The target was N(4)-acetylcytidine amidohydrolase from Gammaproteobacteria, possibly a single domain of it, with the sequence: MTFFARFEDDILAGKKTITIRDEAESHYVPGSIVTVSTLEQGRVFCQLKILSVTPVHLSQLNEFHAEQENMSLPQLKSVIQEIYPGLEQLFVIDYQIYSSNV

The starting design was a 70-residue helical minibinder: NMSIEELEREIRIVRRMIARYMRMVEELERRGNPDDEEEKGVLYFANDLAWRKLKQLQALLRAREAEENQ

Here is the predicted structure of the unmutated complex.
């Protein structure tokens, strides 16, 4: 599982506890442990326990999802539609820190 | 059921989006204005999402090219 390095601090601090993905990245298994690396360099920075993978329609996104992504709910929906025109089926992956290794 | 040509077109579109987001982030970082942090956050999210779409399109293109070679 990958994230941009800018999210590392928020993930490790427990401030970012979800990621919003499309169907192509919906294969994670609840209860599993995944190694997390930075997208830019492939540097491993933690392990996460997957808590849930929840199908969420675009219209079901709420203020919690927007807060997790540090934007307003209208902005979140607008950005998703700009990049994925017509995509309505999303997947919210909920996780917690399992291990912070150096 | 996208053709190779349609996939290549979509890849070009997404690459232009990524380039635009990166230029906007670089400009905001150059200004160094703390009031721009929310806008940068939106651009970082958009860039992450566009990169994921690009990887998906590239995988589909490789698969379609393999089908054409059979």
């Amino acid at each position: 599982m990958t994230f941009f390095a800018r999210f590392e601090d928020d993930i490790l601090a427990g401030k970012k506890t979800i990621t919003i993905r499309d169907e192509a990245e919906s294969h994670y298994v609840p209860g599993s442990i995944v190694t997390v690396s930075t997208l830019e360099q492939g540097r491993v920075f933690c392990q996460l326990k997957i808590l849930s993978v929840t199908p969420v329609h675009l219209s079901q996104l709420n203020e919690f999802h927007a807060e997790q992504e540090n934007m307003s709910l209208p902005q979140l929906k607008s950005v998703i539609q700009e990049i994925y025109p017509g995509l309505e089926q999303l997947f919210v992956i909920d996780y917690q820190i399992y291990s912070s290794n150096v | 059921n996208m053709s190779i040509e349609e996939l290549e077109r979509e890849i070009r579109i997404v690459r232009r989006m990524i380039a635009r987001y990166m230029r906007m982030v670089e400009e905001l970082e150059r200004r160094g204005n703390p009031d721009d942090e929310e806008e940068k956050g939106v651009l970082y999210f958009a860039n992450d999402l566009a990169w994921r779409k690009l990887k998906q399109l590239q995988a589909l293109l490789r698969a379609r090219e393999a089908e054409e070679n059979q």

The site combined a largely hydrophobic helical surface of the target (M71, L76, V79, I80, I83 and Y84, bordered by E69 and E82) with an N-terminal patch around F4 and R6. The binder's second helix lay across both, while its first helix reached target E82 and I83. All structures and outcomes described here were computed, and none was measured.

Mutant 1 changed L to Y at position 7, M to R at position 24 and E to D at position 29, and was predicted to bind better. None of these first-helix residues touched the target steadily before or after, and binder Q56 lost its contact with target A24, so the contacts did not explain the gain. All three edits entered the baseline.

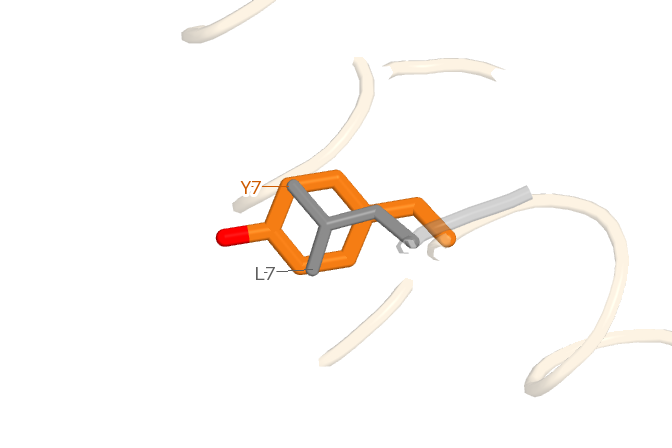
L to Y at position 7, with the old side chain in gray and the new in orange; target residues, blue in the close-ups, are too distant to appear. Only one of the repeated predictions is pictured each time, with dashes for its possible hydrogen bonds; only those that persist from model to model count as bonds in the text.

Mutant 2 changed R to W at position 20, D to P at position 48 and L to M at position 49. Predicted affinity decreased sharply. Binder position 20 lost its salt bridge to target E82, and position 48 kept target F4 but lost F7, whereas M49 retained the leucine's partners. Proline may also have disturbed the second helix, although no edit was isolated.

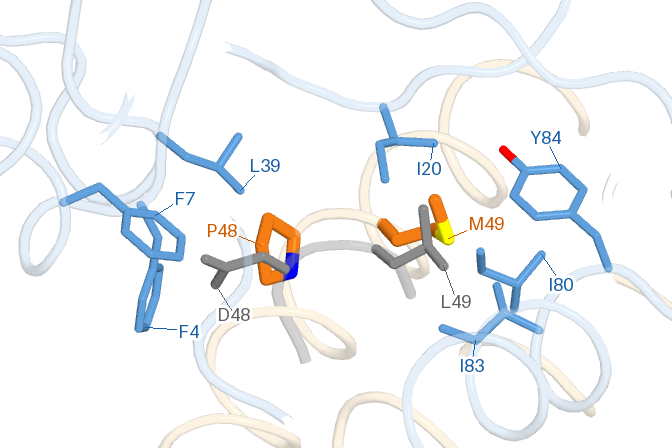
L to M at position 49 and D to P at position 48, with target F4, F7, I80, I83 and Y84.

Mutant 3, with V to F at position 42, D to T at position 48 and K to V at position 53, was predicted to bind far worse. No reliable complex emerged. In the baseline, these positions met target M71, F4 and F7, and I83 and Y84, respectively. Crowding at position 42 or loss of the lysine's hydrogen bond to the I83 backbone could have contributed.

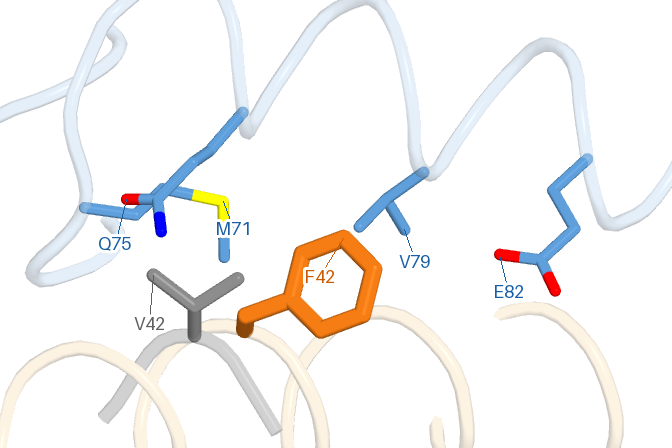
V to F at position 42, with target M71, Q75, V79 and E82.

In mutant 4, a single edit, D to M at position 48, was expected to hurt substantially. Methionine still touched target F4 but no longer F7, and binder W51 lost F4 as Y44 gained it. Despite its aromatic neighbours, this position apparently suited a short, polar aspartate better than a longer hydrophobic chain.

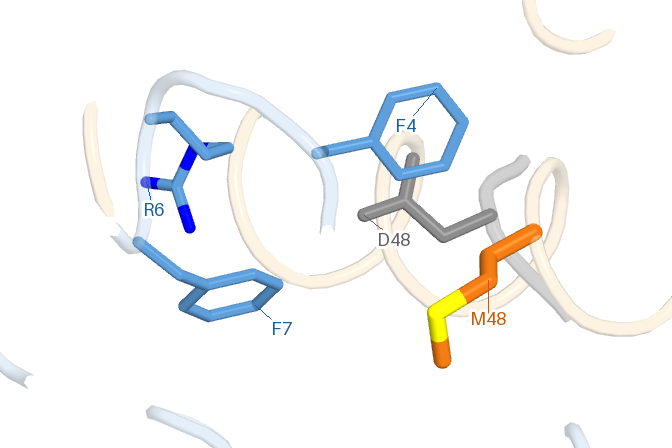
D to M at position 48, with target F4, R6 and F7.

Mutant 5 changed F to M at position 45, and predicted affinity fell steeply. The phenylalanine had rested against target E69, M71, L76, V79 and I80. Methionine kept only E69 and M71, and binder L49 also lost target Y84. A broad, rigid ring probably filled this hydrophobic surface in a way that a slender, flexible chain could not.

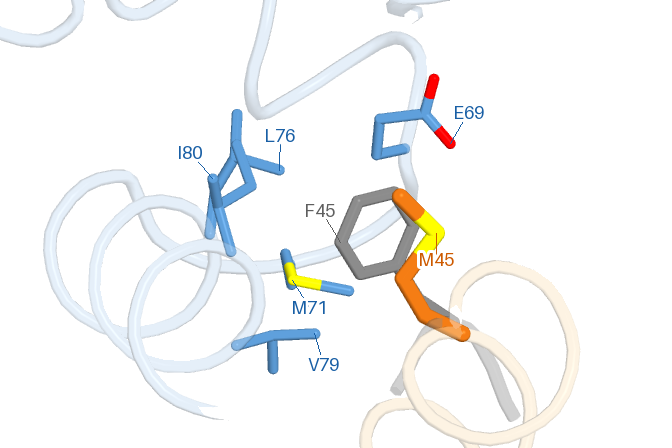
F to M at position 45, with target E69, M71, L76, V79 and I80.

Mutant 6, Y to F at position 21, left predicted affinity essentially unchanged. Removing the hydroxyl eliminated a hydrogen bond to target E82, but the ring stayed against target I83. That bond therefore seemed to contribute little, and the baseline kept its tyrosine.

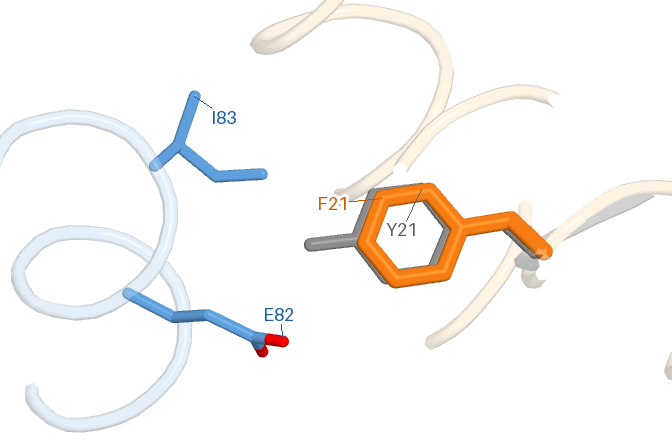
Y to F at position 21, with target E82 and I83.

Mutant 7 combined Y to K at position 44, A to Y at position 46 and Q to F at position 56, and was predicted to bind much worse. It could not be placed on the target with confidence. Binder Y44 had lain against target R6, A46 had grazed target V79 and I83, and Q56 had hydrogen-bonded to target D22. A positive charge near R6, added bulk and a lost polar group were all possible causes.

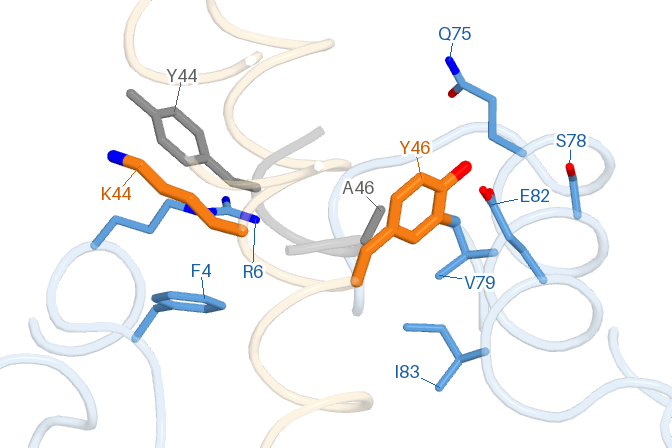
A to Y at position 46 and Y to K at position 44, with target F4, R6, V79 and I83.

For mutant 8, with R to V at position 20, L to Q at position 49 and A to L at position 50, predicted affinity decreased. The salt bridge to target E82 disappeared. Binder Q49 gave up target I80 but formed hydrogen bonds to target Y84 and the I20 backbone. Binder L50 still touched target I83, while K53 lost its hold on I83 and Y84. The new polar bonds apparently did not offset these losses.

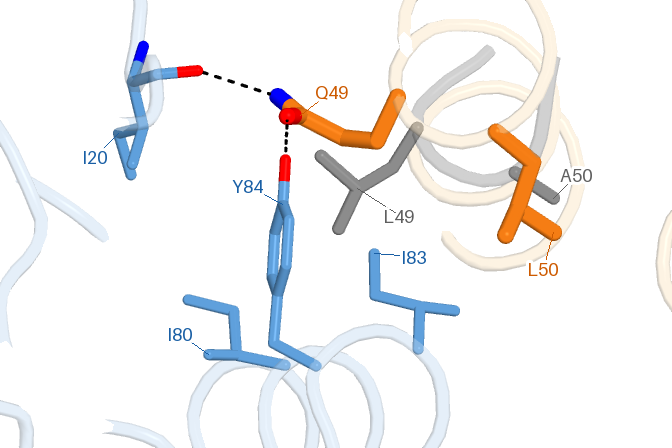
L to Q at position 49 and A to L at position 50, with target I20, I80, I83 and Y84.

Mutant 9 carried Y to F at position 21, E to Q at position 38 and F to E at position 45, which together were expected to hurt greatly. No dependable binding mode was found. The first edit had been neutral alone, and binder E38 had only brushed target N70 and Q75. The likeliest cause was thus the carboxylate at position 45, facing hydrophobic residues and the like-charged target E69.

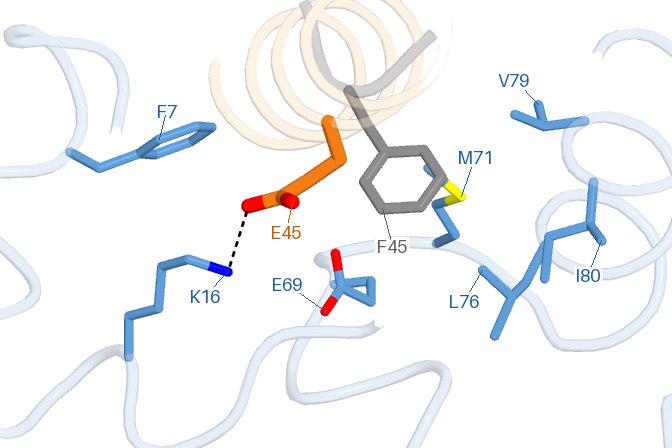
F to E at position 45, with target E69, M71, L76, V79 and I80.

Mutant 10 changed L to Q at position 49, A to Y at position 50 and R to I at position 52. It was predicted to bind far worse. Binder Q49 again traded target I80 for hydrogen bonds, and Y50 stayed on target I83, which binder M17 and K53 no longer packed against. Isoleucine at position 52 removed a like-charge pairing with target R21, but also the hydrogen bonds to target T2 and the salt bridge to target E25. The individual costs could not be separated.

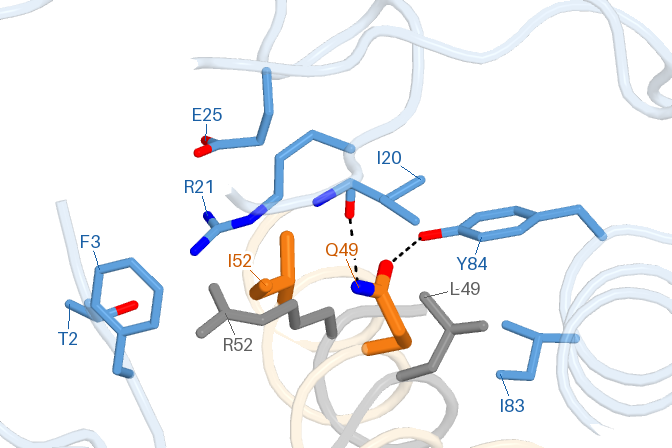
R to I at position 52 and L to Q at position 49, with target T2, I20, R21, E25, I83 and Y84.

With mutant 11, Y to L at position 21, predicted affinity dropped markedly. Leucine made no lasting contact with target E82 or I83, and the neighbouring binder R20 lost its salt bridge to E82. Since phenylalanine had been tolerated, the aromatic ring appeared to be what held this part of the first helix against the target.

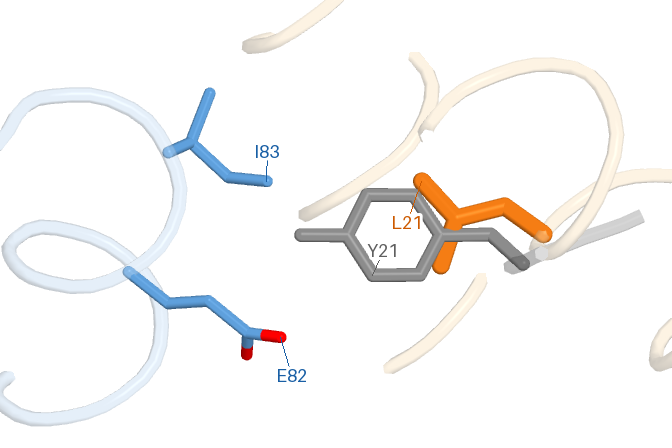
Y to L at position 21, with target E82 and I83.

Mutant 12 introduced A to Y at position 46, A to M at position 50 and K to F at position 53, and was predicted to bind much worse. The modelled placement was too uncertain to assign contacts. All three original residues lay near target I83, so the bulkier replacements may have crowded it. Phenylalanine also could not reproduce the lysine's hydrogen bond to the I83 backbone.

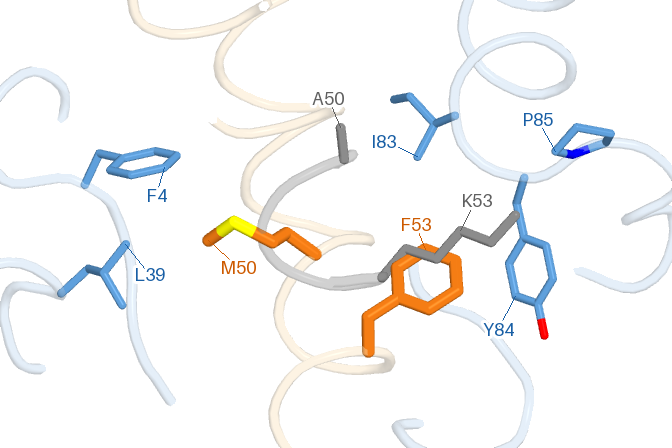
K to F at position 53 and A to M at position 50, with target I83, Y84 and P85.

Mutant 13 changed Y to R at position 44, F to Y at position 45 and Q to N at position 56, with little effect on predicted affinity. Binder R44 still lay against target R6, Y45 kept the phenylalanine's partners except target I80, and the shorter N56 lost the hydrogen bond to target D22. A new hydrogen bond from binder E38 to target Q75 may have compensated. The baseline was retained.

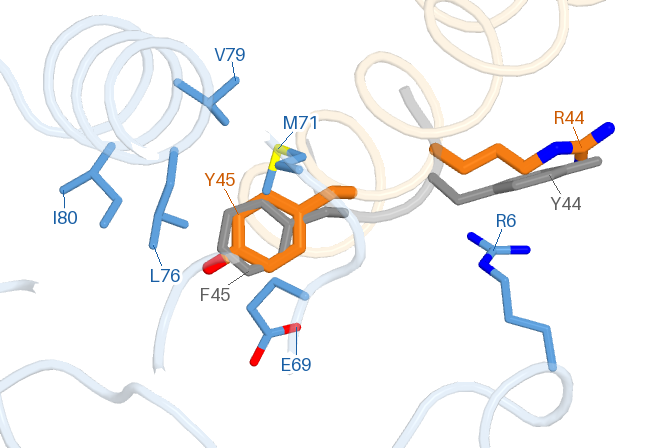
F to Y at position 45 and Y to R at position 44, with target R6, E69, M71, L76, V79 and I80.

Mutant 14, G to S at position 41, was expected to help. Glycine had made no stable contact, whereas serine reached target N70 in a loop at the edge of the site. A small polar side chain plausibly suited that neighbour, and replacing glycine may also have steadied the helix. The edit was carried into the baseline.

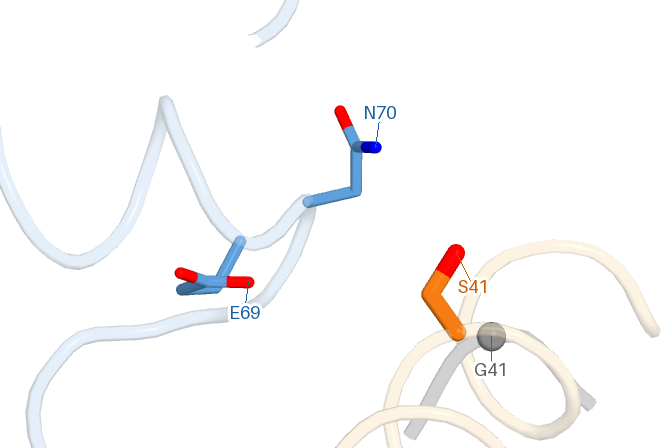
G to S at position 41, with target E69 and N70.

In mutant 15, R to Q at position 20, Y to L at position 21 and A to R at position 50 produced a large decrease in predicted affinity. Binder positions 20 and 21 lost their bonds to target E82, although L21 touched target I83 this time, and R50 lost I83. Binder R24 formed a substitute salt bridge to E82, but Y44 and D48 both lost target F7, suggesting a shift across the interface.

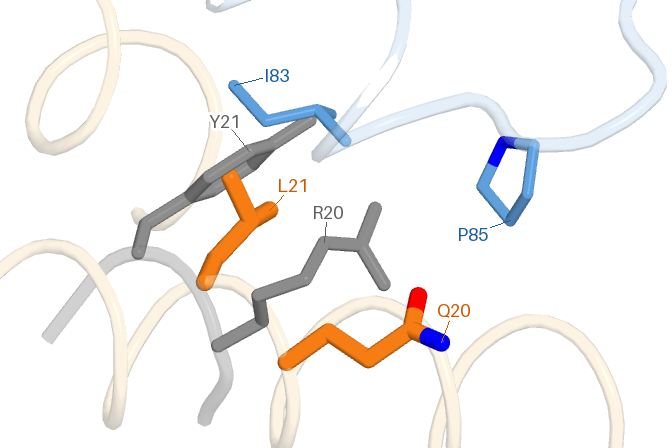
Y to L at position 21 and R to Q at position 20, with target I83 and P85 and the old binder superposed on the new pose.

Mutant 16 changed only A to K at position 50 and was predicted to bind far worse. Alanine had sat against target I83, which lysine merely skimmed. Binder M17 also lost I83, and R20 and Y21 lost their bonds to target E82, losses that a new salt bridge from binder E37 to target R6 did not redeem. The longer side chain probably disrupted a close fit around I83.

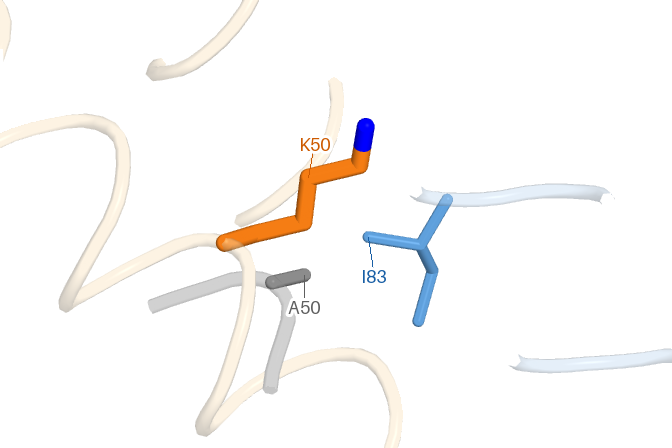
A to K at position 50, with target I83.

Mutant 17 combined Y to D at position 44, W to L at position 51 and E to Q at position 65, and predicted affinity increased. Binder D44 kept the tyrosine's contacts with target R6 and F7, added F4 and formed a salt bridge to R6. Binder L51 reached target L39 and E40 as well as F4, while position 65 remained off the interface. Binder D29 also paired with R6, and M22 and N47 met F4. Charge matching and a closer fit around F4 may both have contributed, and all three edits joined the baseline.

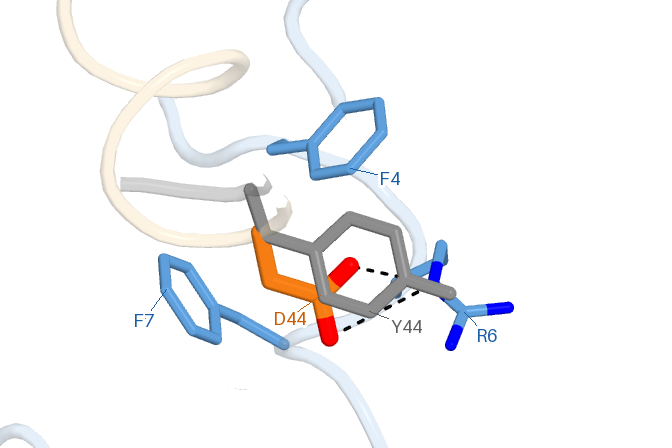
Y to D at position 44, with target F4, R6 and F7.

Mutant 18, with M to L at position 17, S to F at position 41 and D to V at position 44, was expected to hurt severely. Binder L17 still touched target E82 and I83, and F41 still touched target N70. Binder V44 lost target F4 and F7, and both salt bridges to target R6 disappeared. This pointed to the missing aspartate, although the bulk at position 41 could also have mattered.

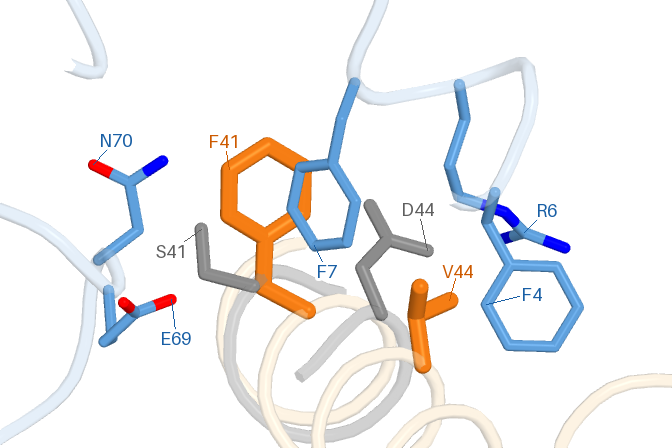
D to V at position 44 and S to F at position 41, with target F4, R6, F7, E69 and N70.

Mutant 19 changed R to Q at position 20, E to Q at position 38 and F to Y at position 45, and was predicted to bind much worse. Binder Q38 stayed on target M71, and Y45 kept all the phenylalanine's partners. The clearest loss was the salt bridge from position 20 to target E82, while binder L51 also lost target E40. Because tyrosine had been tolerated in mutant 13, that bridge was a plausible but unproven explanation.

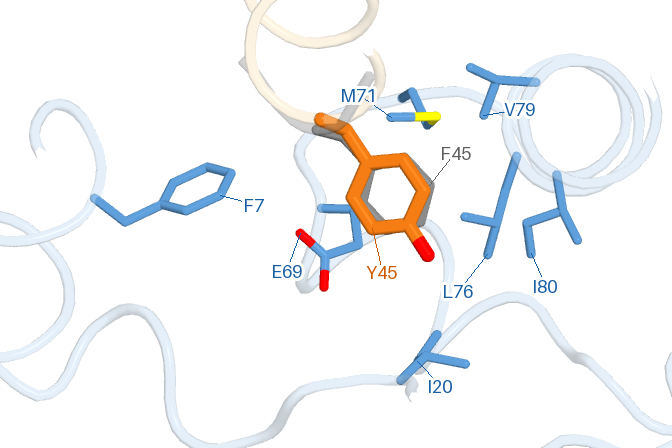
F to Y at position 45, with target F7, E69, M71, L76, V79 and I80.

The best design overall was mutant 17, which carried Y7, R24, D29, S41, D44, L51 and Q65. It had a confidently modelled interface and was predicted to bind far better than the start. Its sequence was: NMSIEEYEREIRIVRRMIARYMRRVEELDRRGNPDDEEEKSVLDFANDLALRKLKQLQALLRARQAEENQ

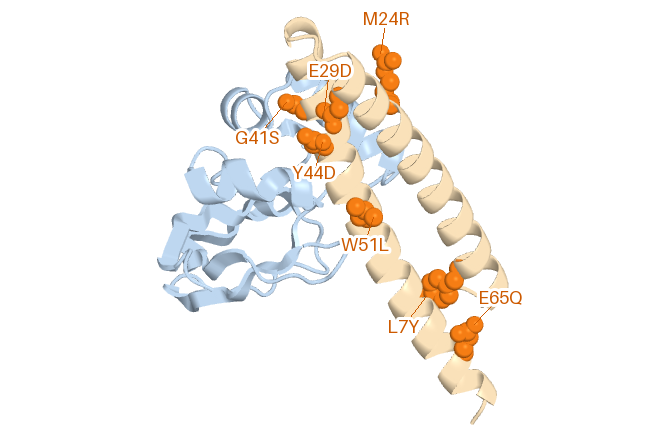
The final complex, with the target in pale blue, the binder in pale orange and side chains differing from the start as orange spheres.

On the target's helical surface, the predictions favored an aromatic ring at binder position 45, another at position 21 against target I83, and a small alanine at position 50. They also favored a small serine at position 41 beside target N70 and a short aspartate at position 48 beside target F4 and F7. Single edits supported each of these preferences.

Evidence from combined edits favored acidic residues at binder positions 44 and 29 facing target R6, leucine at 51 near target F4 and L39, and leucine at 49 on target I80, I83 and Y84. It also favored keeping binder R20 for target E82, R52 for the target's T2 backbone and K53 for its I83 backbone. The predictions argued against non-aromatic residues at binder positions 21 and 45, larger side chains at 46 and 50, replacing D48, and giving up the salt bridges to target E82 and R6.